# Tuning a nanobody against an Aeromonas DUF3168 protein

The starting design is a 125-residue nanobody with no settled place on its target, a DUF3168 domain-containing protein from Aeromonas. Every structure here is predicted, and each replacement's effect is judged from the modelled interface rather than measured.

Target sequence: MIEAAIIKTIKTCYSNAYLGFLPEGTSNGVVVSVLSTRALPLLKRTELRRRDAIINLKIFGASVIEAKDIQHKLMRLFDGVKIDVDARGYRYEMVINVVNANDMFLGTDKFSQLDISVIYYEYPII

Starting nanobody: QVQLVETGGGLVQAGGSLRLSCAASGRTSDVLSYAWFRQAPGTEREFVALINIYGITKYADSVKGRFVISRDNDKNMAYLQMNSLKSEDTAIYYCGAAKKLILRPEIRPSQFDYWGQGTQVTVSS

The predicted pose of the binder on its target:
Amino acid sequence: MIEAAIIKTIKTCYSNAYLGFLPEGTSNGVVVSVLSTRALPLLKRTELRRRDAIINLKIFGASVIEAKDIQHKLMRLFDGVKIDVDARGYRYEMVINVVNANDMFLGTDKFSQLDISVIYYEYPII
Amino acid sequence: QVQLVETGGGLVQAGGSLRLSCAASGRTSDVLSYAWFRQAPGTEREFVALINIYGITKYADSVKGRFVISRDNDKNMAYLQMNSLKSEDTAIYYCGAAKKLILRPEIRPSQFDYWGQGTQVTVSS
Repeated sequence: MIEAAIIKTIKTCYSNAYLGFLPEGTSNGVVVSVLSTRALPLLKRTELRRRDAIINLKIFGASVIEAKDIQHKLMRLFDGVKIDVDARGYRYEMVINVVNANDMFLGTDKFSQLDISVIYYEYPII
Repeated sequence: QVQLVETGGGLVQAGGSLRLSCAASGRTSDVLSYAWFRQAPGTEREFVALINIYGITKYADSVKGRFVISRDNDKNMAYLQMNSLKSEDTAIYYCGAAKKLILRPEIRPSQFDYWGQGTQVTVSS
């Protein structure tokens, strides 16, 4: 699952990365979720599984400065970068771009965020 | 296109040290990973060490604790400091460069886009 590949990649520079929501008793970290999968009708061929996804990263820091520092690190990690990683029994070959960055510091939930575009191939590890 | 040139090879006695250099030129902003591989006669190219743009390193078990990989991004250089050299370290050492981050357990030559011509390291007893 592509979220596992993204979490493993984030953990190379920031250990607190989670799928979907922050764990109970945890207030800080990066939350990874899939916003959408770009389906291309001609890509229903079965010979090679090229996939496109938009992934949201919500960044909860102990302070505004910490959340922004993590955001900038993740922007450098992902923007225009090719990544090979293995996760949960699958091999991923990914091309990633940052497609949106914003902050939500007004209101109850305070976080910075990124949206990344991921074009990837997924292979089972035999 | 990226061109890689290795220097620093030579003859050294067992227990000695050598420092290899890999100079990159061309579109060096595309290089995210440098690695050293080596090849002895009659063998396949063997992984030695890798460093990515973020300073994360990986070493083959056979060189861990003796070899140190580093890079200088301003000079587009990668280095391999080889200490406590053994006769089994005798090989042609190749610098490889990749346009990607490699976060896999196995580091293979096919993951690298550019190669140098190699430099000979000979360790005598």

Residues are numbered sequentially along each chain, without an antibody numbering scheme. Each mutant is built from, and compared with, the best design so far, called the parent.

## 1. p.Ile102His

What happens when histidine replaces Ile102 in CDR3, which has no assignable contacts? The mutant comes out behind in the prediction. Its placement is also uncertain, so contacts cannot explain why.

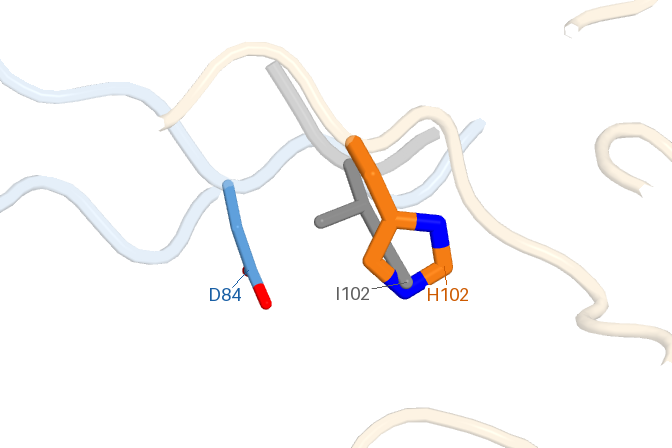
p.Ile102His near target Asp84, with the old side chain gray, the new one orange and target residues blue. The close-ups each come from a single predicted structure, whose polar contacts are dashed; the text counts only contacts that most of the models share.

## 2. p.Lys100Arg

Does it matter whether lysine or arginine carries the positive charge at CDR3 position 100? Computed binding stays about the same. Neither version docks convincingly, and the parent keeps its lysine.

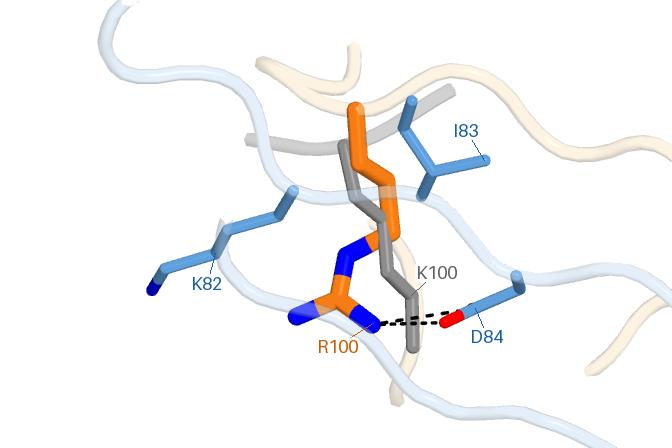
p.Lys100Arg with target Lys82, Ile83 and Asp84.

## 3. p.Tyr54Ser and p.Arg104Lys

What if CDR2 gives up an aromatic ring while CDR3 trades arginine for lysine? The pair underperforms in silico. The pose remains unresolved, and neither replacement can be blamed individually.

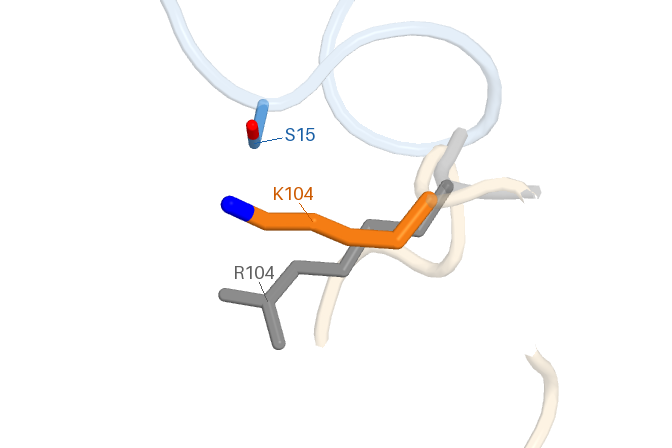
p.Arg104Lys near target Ser15, with the parent laid onto the mutant's pose.

## 4. p.Glu106Asp

How does a shorter acid fare at CDR3 position 106? It finishes about level with the parent in the prediction, still without a reliable pose. Glu106 stays.

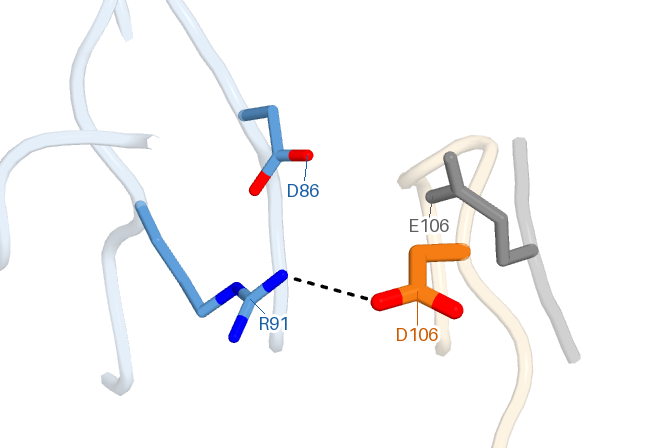
p.Glu106Asp with target Asp86 and Arg91.

## 5. p.Leu101Arg

What does a positive charge do in place of CDR3's hydrophobic Leu101? Computed binding goes down. There is no dependable interface from which to read a cause.

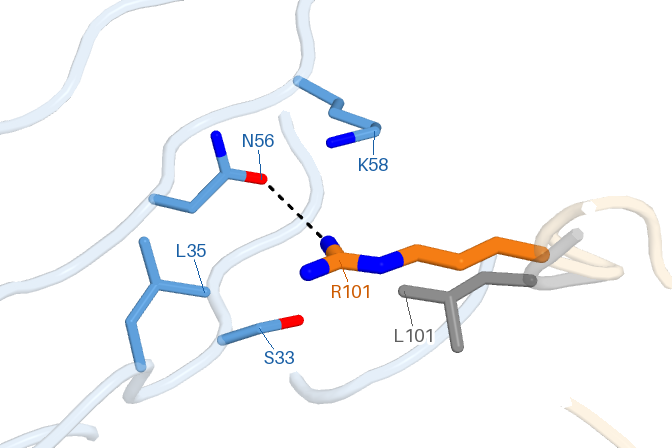
p.Leu101Arg near target Ser33, Leu35, Asn56 and Lys58, with the parent laid onto the mutant's pose.

## 6. p.Ile56Leu and p.Leu101Ser

What about a small polar residue at 101, together with leucine at CDR2 position 56? This mutant comes out behind in the prediction. It has no clear docking site, and the two effects cannot be separated.

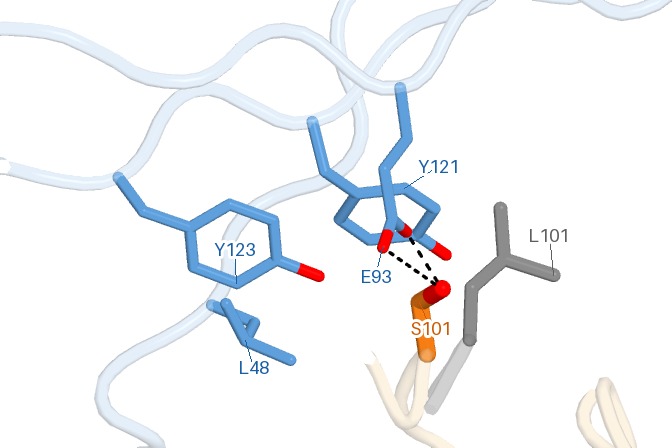
p.Leu101Ser near target Leu48, Glu93, Tyr121 and Tyr123, with the parent overlaid on the mutant's pose.

## 7. p.Leu103Pro and p.Arg104Lys

How does CDR3 respond to a rigid proline followed by a lysine? The mutant underperforms in silico and its position stays uncertain. Lys104 has now appeared in two losing pairs, but neither isolates its effect.

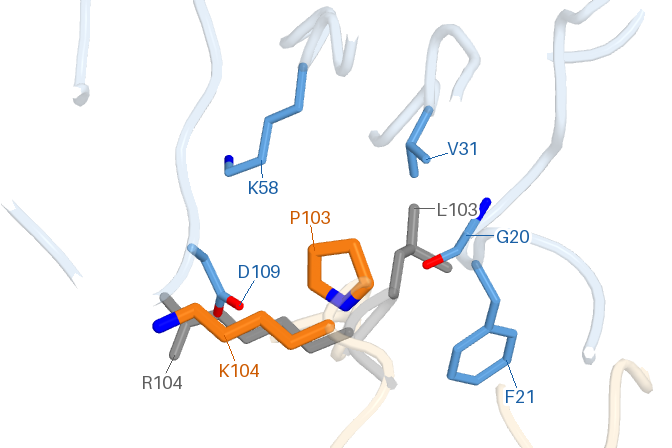
p.Leu103Pro and p.Arg104Lys near target Gly20, Phe21, Val31, Lys58 and Asp109, with the parent overlaid on the mutant's pose.

## 8. p.Tyr54Trp

What if Tyr54 in CDR2, which has no assignable partner, becomes tryptophan? The mutant comes out ahead in the prediction and becomes the parent.

A definite pose now emerges, with Trp54 resting against Leu77 on a target helix. The larger indole ring probably offers enough nonpolar surface to favor one placement, in which CDR3 lies along a target strand.

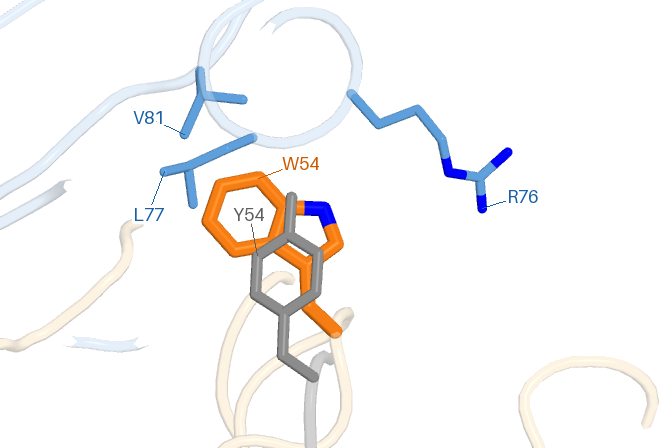
p.Tyr54Trp with target Arg76, Leu77 and Val81.

## 9. p.Arg104Glu

The parent's Arg104 forms salt bridges with target Asp84 and Asp86, and lies against Val85 and the like-charged Arg91. What does reversing its charge do? Computed binding goes down.

The pose becomes uncertain again. Glutamate might suit target Arg91, but repulsion from the two aspartates and the loss of their salt bridges probably outweigh that.

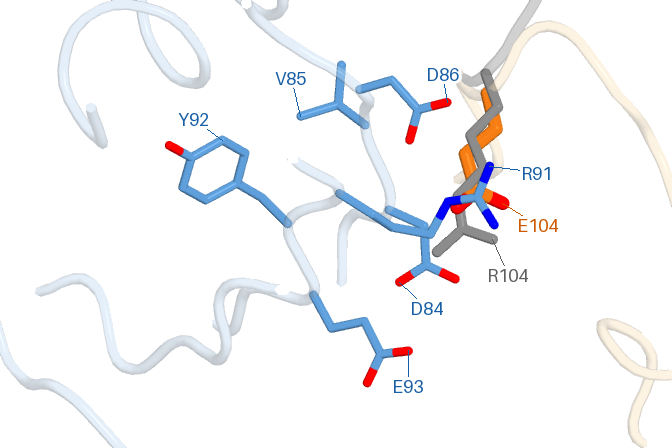
p.Arg104Glu with target Asp84, Val85, Asp86, Arg91, Tyr92 and Glu93.

## 10. p.Leu103Tyr

Binder Leu103 nestles between target Thr9 and Thr12 on a helix and Ile83 and Val85 on a strand, while its backbone hydrogen-bonds to that of Asp84. How does tyrosine fare here? It comes out far behind in the prediction.

No reliable pose survives. A long ring with a polar tip may fit this space poorly, pushing the loop away from its backbone partner.

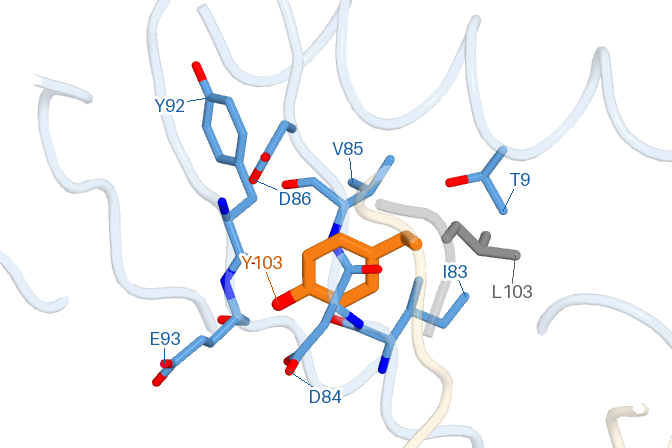
p.Leu103Tyr laid onto the parent's pose, among target residues including Thr9, Ile83, Asp84 and Val85.

## 11. p.Ile102Lys

Binder Ile102 only grazes target Asp84. What happens with lysine beside that acid? Computed binding goes down sharply, and the nanobody loses its defined placement.

So light a contact does not explain the drop. One possibility is that β-branched isoleucine favors the extended backbone this loop needs, which would also fit the earlier histidine result.

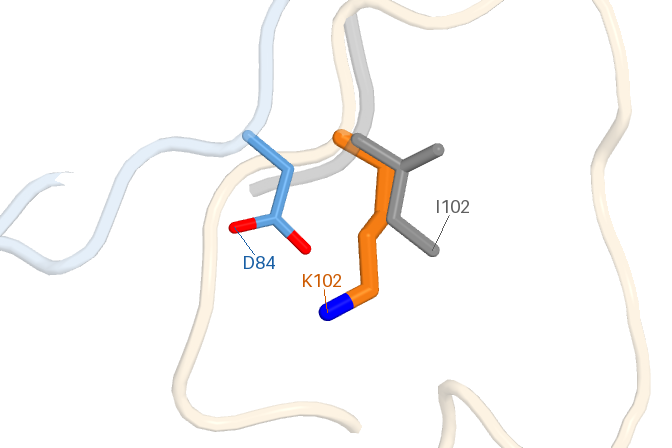
p.Ile102Lys beside target Asp84.

## 12. p.Pro105Asp

Pro105 in CDR3 leans on target Asp86. What comes of putting another aspartate there? The mutant outperforms the parent by a wide margin in silico and takes its place.

Asp105 forms a salt bridge with target Lys8 and a backbone hydrogen bond to Asp86, which it still touches. Unlike proline, aspartate has a backbone NH to donate. These gains apparently outweigh two costs: like charges now sit close together, and binder Arg104 loses its salt bridge with Asp86.

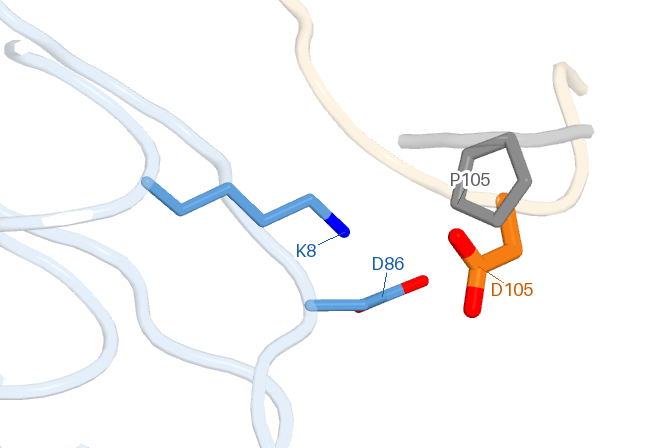
p.Pro105Asp with target Lys8 and Asp86.

## 13. p.Leu101Tyr and p.Ile102His

Binder Leu101 pairs its backbone with target Lys82 and Asp84 and touches Ile83, while Ile102 brushes Asp84. What if both become aromatic? The mutant falls far behind in the prediction.

Its docking is unresolved, perhaps because the rings disturb the strand pairing. His102 was unfavorable alone in the starting design, but its share of this loss is unknown.

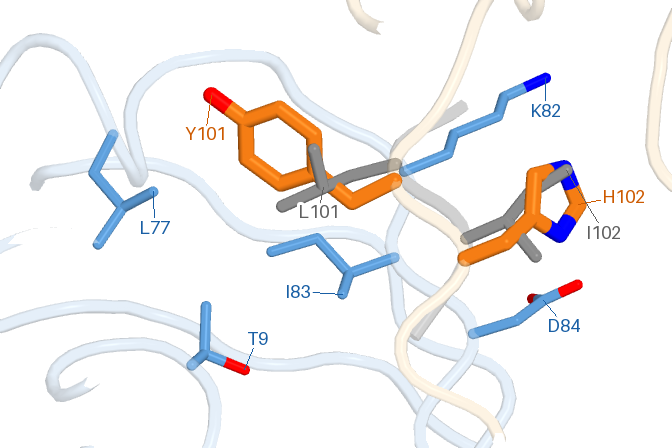
p.Leu101Tyr and p.Ile102His with target Thr9, Leu77, Lys82, Ile83 and Asp84.

## 14. p.Ile53Thr

Ile53 in CDR2 makes no consistent contact with the target. Does a smaller, more polar threonine change anything? Computed binding goes up, and the replacement is carried forward.

Thr53 has no lasting partner either, but neighboring Trp54 now also reaches target Cys13. The benefit is probably indirect, through a small adjustment in how the loop presents its tryptophan.

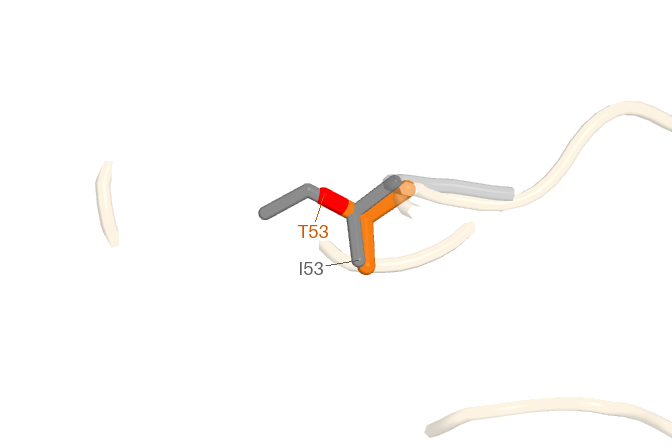
p.Ile53Thr, with no target residue close enough to be drawn.

## 15. p.Ser33Asp and p.Ile56Thr

Ser33 in CDR1 has no stable target partner, while Ile56 in CDR2 rests on target Thr12. How do aspartate and threonine do in their places? The pair comes out ahead in the prediction, giving a new parent.

Asp33 makes no regular contact, and Thr56 only skims Thr12. The contacts do not explain the gain, and neither replacement can take the credit alone.

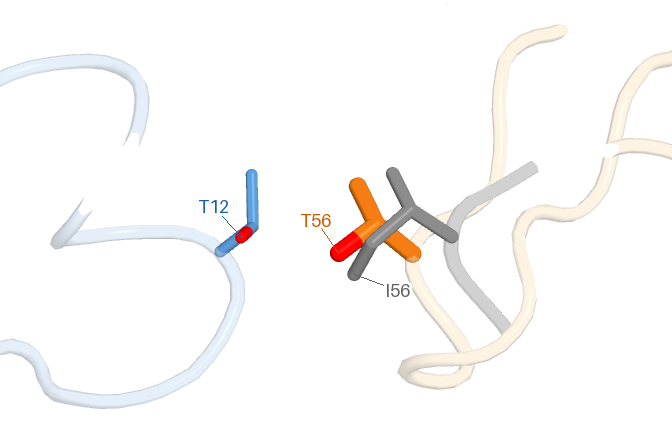
p.Ile56Thr beside target Thr12.

## 16. p.Trp54Phe

Binder Trp54 now lies against target Cys13, Lys73, Arg76 and Leu77. How does phenylalanine compare? It underperforms in silico, so tryptophan stays.

Phe54 keeps only the Leu77 contact. Together with the earlier advantage of tryptophan over tyrosine, this suggests that a single ring is too small to span the helical patch.

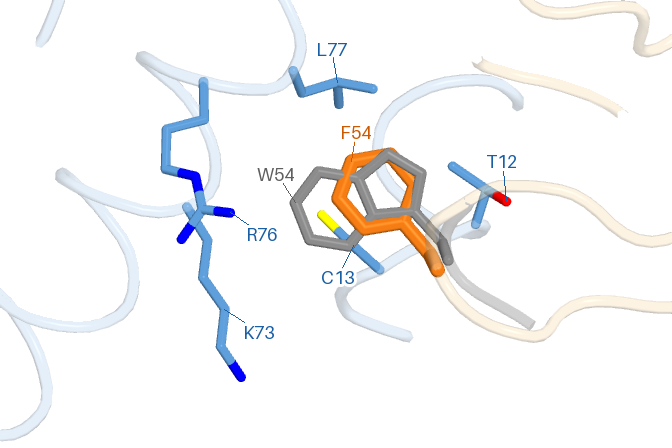
p.Trp54Phe with target Thr12, Cys13, Lys73, Arg76 and Leu77.

## 17. p.Leu101Pro

Binder Leu101 still touches target Ile83 and shares backbone hydrogen bonds with Lys82 and Asp84. What does proline do here? Computed binding goes down steeply.

The nanobody no longer has a dependable pose. Proline lacks an amide hydrogen and restricts the backbone, so it probably breaks the pairing with the target strand.

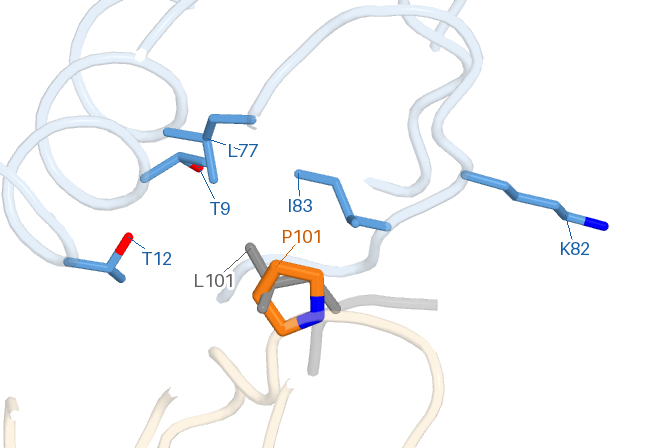
p.Leu101Pro with target Thr9, Thr12, Leu77, Lys82 and Ile83.

## The resulting design

The best design is mutant 15, which comes out far ahead of the start in the prediction and has a confidently modelled interface. It carries p.Ser33Asp, p.Ile53Thr, p.Tyr54Trp, p.Ile56Thr and p.Pro105Asp.

Final sequence: QVQLVETGGGLVQAGGSLRLSCAASGRTSDVLDYAWFRQAPGTEREFVALINTWGTTKYADSVKGRFVISRDNDKNMAYLQMNSLKSEDTAIYYCGAAKKLILRDEIRPSQFDYWGQGTQVTVSS

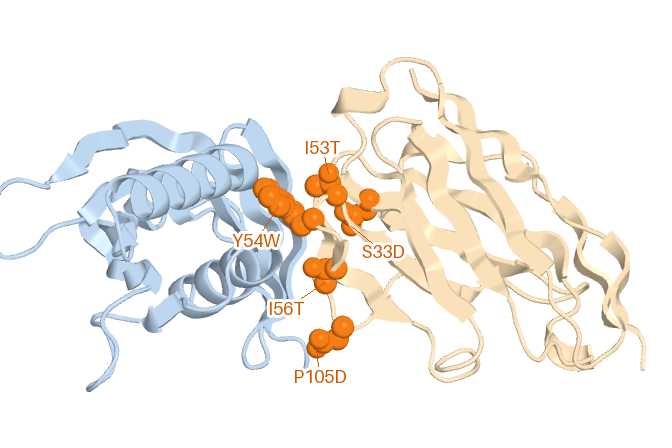
The final complex, with the target pale blue, the binder pale orange and side chains that differ from the start as orange spheres.

## What this target wants from a binder

The predictions favor a broad aromatic anchor in CDR2. Trp54 covers target Cys13, Lys73, Arg76 and Leu77, and does better than tyrosine or phenylalanine. Threonine is preferred to isoleucine beside it at 53, while Asp33 and Thr56 are supported only as a pair.

They also favor a CDR3 that pairs backbone to backbone with target Lys82, Asp84 and Asp86. Binder Leu101 and Leu103 supply those hydrogen bonds along with aliphatic packing, the first against target Ile83 and the second against Thr9, Thr12 and Val85.

Complementary charges flank this segment. Binder Lys100 and Arg104 both bridge to target Asp84, Arg104 also pairs with Glu93, and binder Asp105 meets target Lys8. That points to positive side chains at 100 and 104 and an acid at 105.

The predictions argue against a smaller ring at 54, proline or arginine at 101, tyrosine at 103 and glutamate at 104. They also disfavor lysine or histidine at 102, where isoleucine seems to matter despite hardly meeting the target.